Researcher: The target is a Streptomyces tetratricopeptide repeat protein, possibly a single domain of it: MQASPPARRGLAVGALTARAHGVRRADRVLGADHPDTLDSCNNLAVAYKSAGDLVRAVPLYERTLEDCERVLSPGHPATALVRVNLEQARSTQCFGVYWPSARG

The starting binder is a nanobody: EVQLLESGGGLVQPGGSLRLSCAASGRTSSIKNMGWFRQAPGKGREFVATIADVRDITYYGDSVKGRFTISRDNSKNTAYLQMNSLRAEDTAVYYCAAATLYGIRLDRESFYDYWGQGTQVTVSS

Predicted structure:
Amino acid sequence: MQASPPARRGLAVGALTARAHGVRRADRVLGADHPDTLDSCNNLAVAYKSAGDLVRAVPLYERTLEDCERVLSPGHPATALVRVNLEQARSTQCFGVYWPSARG
Amino acid sequence: EVQLLESGGGLVQPGGSLRLSCAASGRTSSIKNMGWFRQAPGKGREFVATIADVRDITYYGDSVKGRFTISRDNSKNTAYLQMNSLRAEDTAVYYCAAATLYGIRLDRESFYDYWGQGTQVTVSS
């Protein structure tokens, strides 16, 4: 009987650190509104979600979506996909994966 | 793992049409985007088109917009590229690619986790 191995869903801590460094580098080199910077932010949010850290993932998706809507437009395919990412992260959060006091 | 198998390439005259297929097998439920890149001799890979597994969200490279249509049959785990009004510049090896995430730089090779072997499309008189 497995004891609930959360490591199957998570990324190694080093991979999250590398992605966070990538976001800071893109921001410094290209600027906060550059599409590659936004891509780095989305990828970091994806990594947090994959690691089960919805507390970090959801606000980062929200910020990234807001920026995509402003920079790329609300109708841009990438903006639509970030919106899907956010909706899925919110749905997972509501099912109590990281919400132990959620309705049982 | 995911495996991708392209088919439908061939020789066609300028102005003609071809339809490429990319059948996915393996852990196909993980696929969020399927797309196509192409590589002409002596050039790097160029993004062609991509389609998400939800809401028919599509994105096209500028050089093919209006001439190519990407579609997907989720029940068959297959993506299609309908190529119309073909030109000599469309001559290339076409590669299917699949991503397990939704992302922003849909046109970047690094976004895609799995790749097919390629199928040749040749447009000549």

Where do they meet?

Modeller: On a mostly helical surface. With each chain numbered sequentially, the nanobody's CDR2 lies against the target's Pro77, Ala80, Leu81 and Val84. CDR3 shares that hydrophobic patch and reaches the target's acidic Asp36 and Asp39, plus Asn42 and Asn85. All structures and outcomes here are computed predictions, not laboratory measurements. Each candidate is compared with the reference, the best design so far.

Researcher: Is binding impaired by Ile104→Val, in CDR3?

Modeller: Not at all; it's predicted to be enhanced. Valine keeps isoleucine's contacts with the target's Leu38, Asp39, Asn42 and Ala78, and the backbone hydrogen bond to Asp39, but no longer reaches Cys68 or Val82. Lost contacts don't explain a gain, though the shorter branched side chain may fit more comfortably. This candidate becomes the reference.

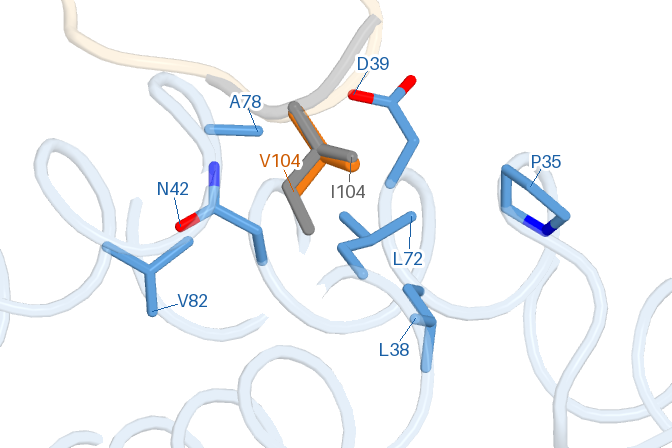
Ile104→Val, with the old side chain gray, the new one orange and target residues, including Leu38, Asp39 and Ala78, blue. In every panel, a dashed line is a polar contact in that particular model; some don't hold up in repeat predictions, and the text doesn't count them.

Researcher: Briefly: Phe111→Trp, also in CDR3, and binding?

Modeller: Impairs it, in the prediction. Phenylalanine has no consistent target contact, while tryptophan hydrogen-bonds to the target's Asp39 and rests against Asn43. However, the binder's Leu106 loses the target's Pro77 and Leu81, so the new contacts may cost more valuable hydrophobic ones.

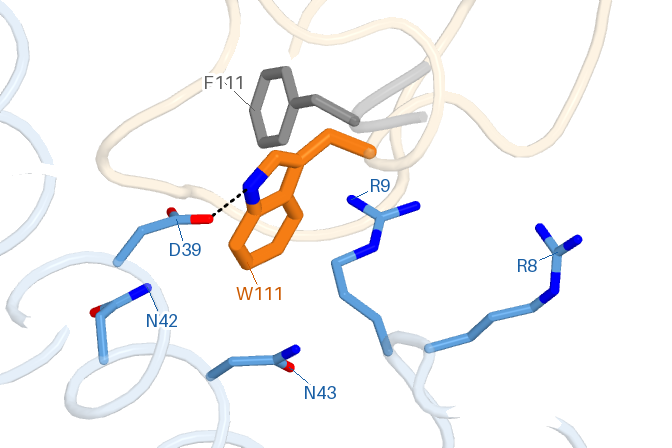
Phe111→Trp with the target's Asp39, Asn42 and Asn43.

Researcher: Would Tyr59→Ile, in CDR2, be expected to raise or lower binding?

Modeller: Lower it, most likely by a lot. Both side chains meet the target's Pro77, but with isoleucine the binder's Val104 loses Ala78 and its Leu106 loses Pro77. Aromatic rings stack well on proline, and this one may help seat CDR3 too.

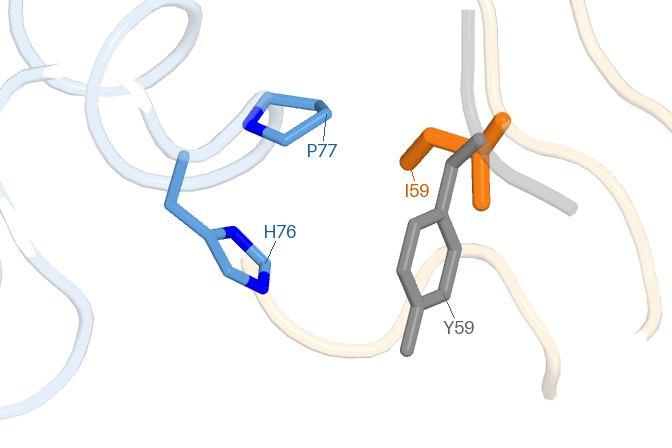
Tyr59→Ile with the target's His76 and Pro77.

Researcher: Is Ile57→Phe, in the same loop, an improvement over the reference?

Modeller: No, it's predicted to be a big step backward. Isoleucine nestles against the target's Pro77, Ala80 and Leu81; with phenylalanine, the binder can't be placed reliably. The spot probably needs a particular shape as well as hydrophobicity.

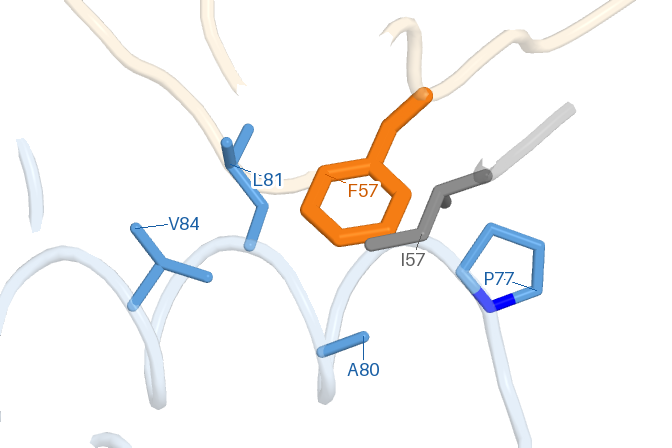
Ile57→Phe with the target's Pro77, Ala80, Leu81 and Val84.

Researcher: How does Val54→Ile, also in CDR2, compare?

Modeller: It probably matches the reference. Either residue leans on the target's Val84, and the extra carbon finds no new partner. Val54 stays.

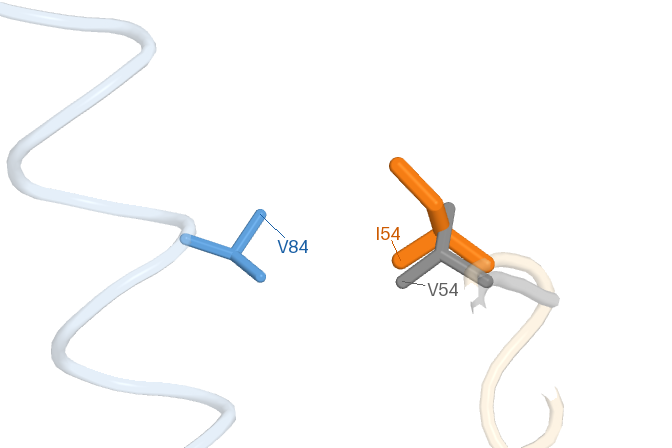
Val54→Ile with the target's Val84.

Researcher: What's the verdict on Val104→Ala?

Modeller: Unfavourable, with much weaker predicted binding. Valine sits among the target's Leu38, Asp39, Asn42 and Ala78, whereas alanine leaves the binding arrangement uncertain. Trimming isoleucine helped, but a lone methyl group probably leaves too much space unfilled.

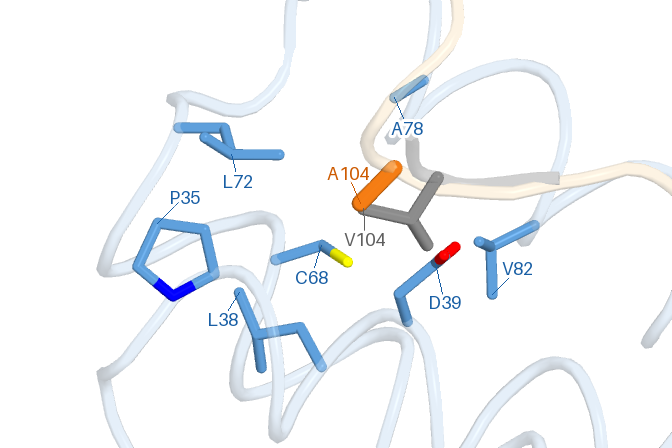
Val104→Ala with target residues including Leu38, Asp39 and Ala78.

Researcher: Does Tyr59→Lys impair binding?

Modeller: Yes, severely, according to the model. Tyrosine covers the target's Pro77, and with lysine no dependable complex emerges. Neither a branched hydrophobe nor a flexible, charged chain replaces it, which suggests that the ring matters.

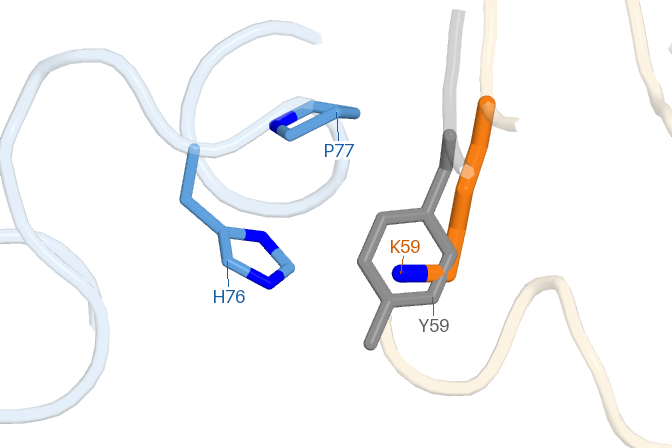
Tyr59→Lys with the target's His76 and Pro77.

Researcher: And next door, Thr58→Tyr?

Modeller: It's predicted to impair binding. Threonine and tyrosine both merely graze the target's Pro77, so the contacts don't account for the loss.

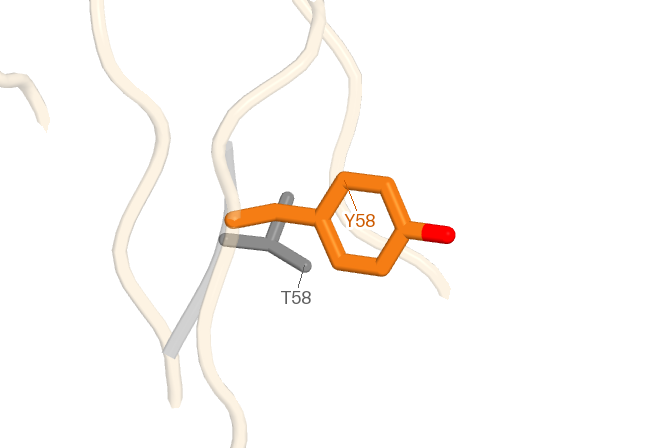
Thr58→Tyr, with no target residue near enough to be drawn.

Researcher: Should Thr100→Trp, in CDR3, raise or lower binding?

Modeller: Most likely lower it, sharply. Threonine has no lasting target contact. Tryptophan reaches the target's Pro5 and Arg8, near the N-terminus and outside the main site. Those contacts don't explain the drop, but the bulky ring may disturb the loop.

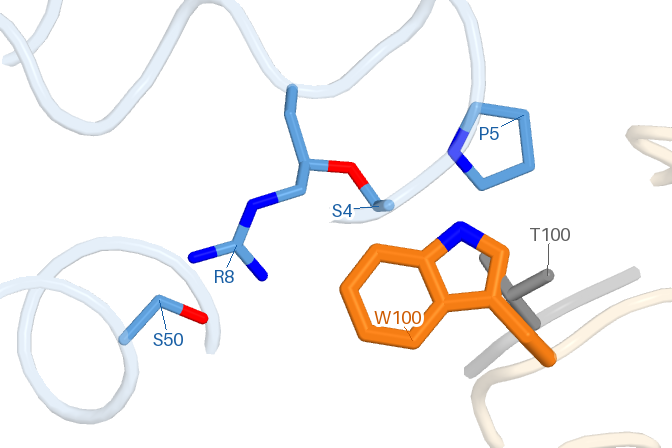
Thr100→Trp with the target's Ser4, Pro5, Arg8 and Ser50.

Researcher: Does Ile57→Ser improve on the reference?

Modeller: No, it's a large predicted setback. The model can't settle on a placement for the binder. Small, polar serine presumably can't cover the target's Pro77, Ala80 and Leu81 as isoleucine does. Taken with phenylalanine, that points to a medium-sized aliphatic side chain here.

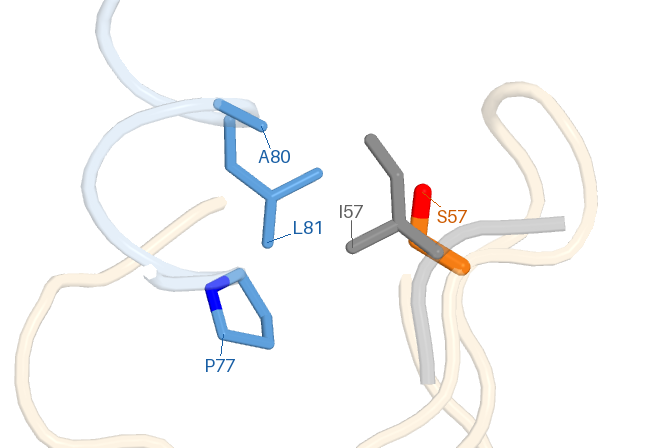
Ile57→Ser with the target's Pro77, Ala80 and Leu81.

Researcher: How do you rate Asp113→Ile, toward the end of CDR3?

Modeller: It probably outperforms the reference. Aspartate makes no regular target contact, and isoleucine only brushes the target's Ser4, too little to explain the gain. Removing a negative charge might help a loop that binds acidic residues, or the loop's shape might benefit. The reference now carries Val104 and Ile113.

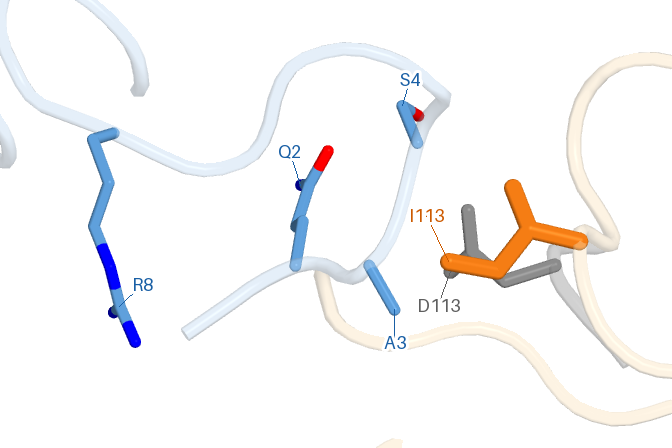
Asp113→Ile with the target's Gln2, Ala3, Ser4 and Arg8.

Researcher: Your verdict on Arg108→Lys, in CDR3?

Modeller: Neutral. Predicted binding is about the same. Both form a salt bridge with the target's Asp36, so positive charge seems to matter more than the group carrying it. Arg108 stays.

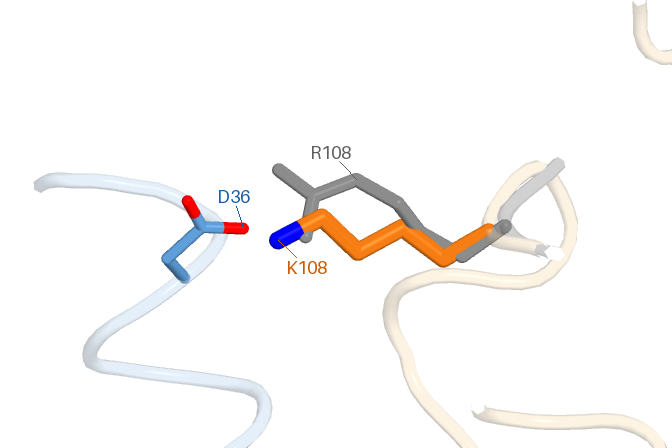
Arg108→Lys with the target's Asp36.

Researcher: Is binding hurt by Gly103→Ser, in the same loop?

Modeller: Yes, it's predicted to weaken. Glycine lightly touches the target's Asp39, Asn42, Ala78 and Leu81. Serine gains a hydrogen bond to Asp39, but the binder's neighbouring Tyr102 loses its backbone hydrogen bond to Asn85. Even a small side chain may shift this closely fitted stretch.

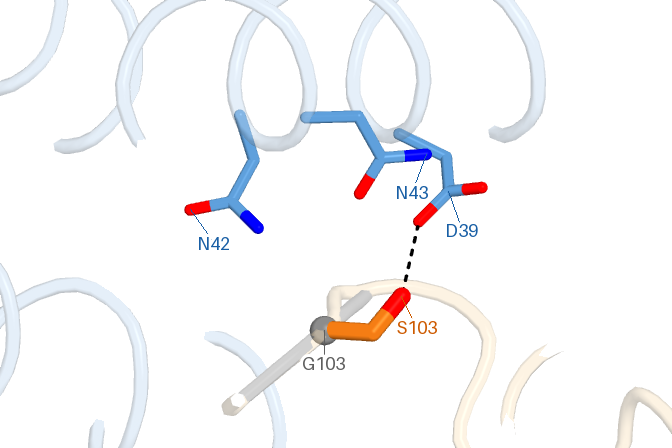
Gly103→Ser with the target's Asp39, Asn42 and Asn43.

Researcher: In short, what does Leu106→Phe, in CDR3, do to binding?

Modeller: Improves it, by the prediction. Phenylalanine meets the same target residues as leucine does in the reference: Pro77, Ala78 and Leu81. Its broad ring may cover them better, apparently outweighing the contact that the binder's Val104 loses with Asn42. Phe106 joins Val104 and Ile113 in the reference.

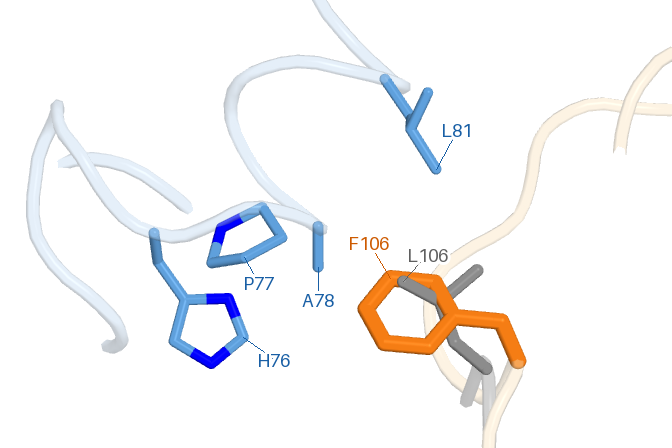
Leu106→Phe with the target's His76, Pro77, Ala78 and Leu81.

Researcher: Which way would the adjacent Arg105→Tyr move binding?

Modeller: Steeply down, most likely. Arginine forms a salt bridge with the target's Asp36, lies against Pro35 and Asp39, and hydrogen-bonds to Asp39 through its backbone. With tyrosine, the binder's position becomes uncertain, plausibly because a neutral ring can't complement that acidic patch.

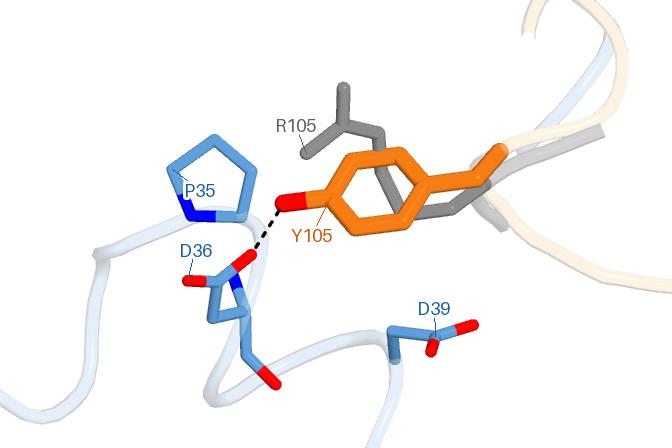
Arg105→Tyr with the target's Pro35, Asp36 and Asp39.

Researcher: Is the Val104→Lys candidate an improvement?

Modeller: No, it's modelled as a major step backward. Valine fits against the target's Leu38, Asp39 and Ala78, while lysine yields no trustworthy arrangement. Despite the nearby aspartates, this spot seems to want a compact hydrophobe, and tucking a long, charged chain into it would be costly.

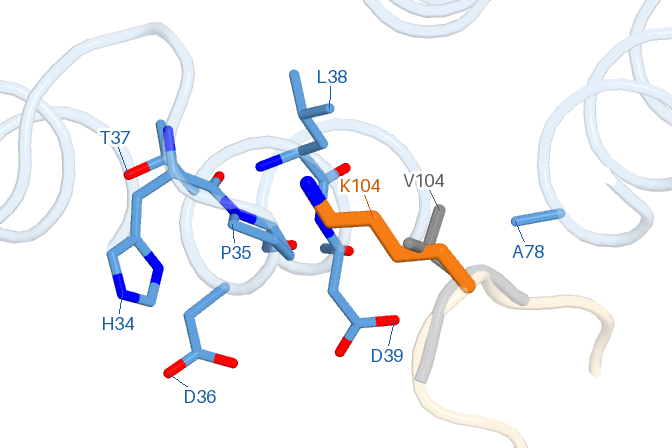
Val104→Lys laid onto the earlier design's pose, with target residues including Asp36, Leu38, Asp39 and Ala78.

Researcher: Which design comes out best overall?

Modeller: The one combining Ile104→Val, Asp113→Ile and Leu106→Phe. It is predicted to bind far better than the starting nanobody, and its interface is modelled with confidence.

Its sequence is: EVQLLESGGGLVQPGGSLRLSCAASGRTSSIKNMGWFRQAPGKGREFVATIADVRDITYYGDSVKGRFTISRDNSKNTAYLQMNSLRAEDTAVYYCAAATLYGVRFDRESFYIYWGQGTQVTVSS

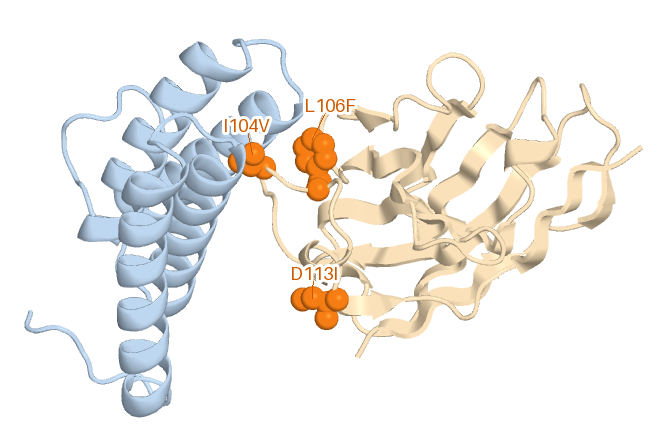
The whole final complex, with the target pale blue, the binder pale orange and side chains that differ from the start as orange spheres.

Researcher: So what does this target want from a binder?

Modeller: The predictions favour well-fitted hydrophobic side chains beside positive charges. The target's patch around Pro77 and Leu81 suits aliphatic Ile57 and aromatic Tyr59 and Phe106 on the binder. Valine or isoleucine at binder position 54 covers Val84. At 104, against the target's Leu38 and Ala78, valine does best, ahead of isoleucine and far ahead of alanine or lysine. The target's Asp36 calls for Arg105 and either arginine or lysine at 108.

The binder's backbone contributes too, with hydrogen bonds from positions 104 and 105 to Asp39, and from Tyr102 to Asn42 and Asn85; glycine at 103 appears to help preserve that fit. In the final model, the binder's Leu101 also meets Val46 and its Arg55 pairs with Glu87, though no swap tests those positions. Off the main site, isoleucine is preferred to aspartate at 113.

The predictions argue against losing the ring at 59 or the charge at 105, making 57 aromatic or small and polar, and adding bulk at 58, 100 or 111. A new contact can also be a poor trade when an established one is lost elsewhere.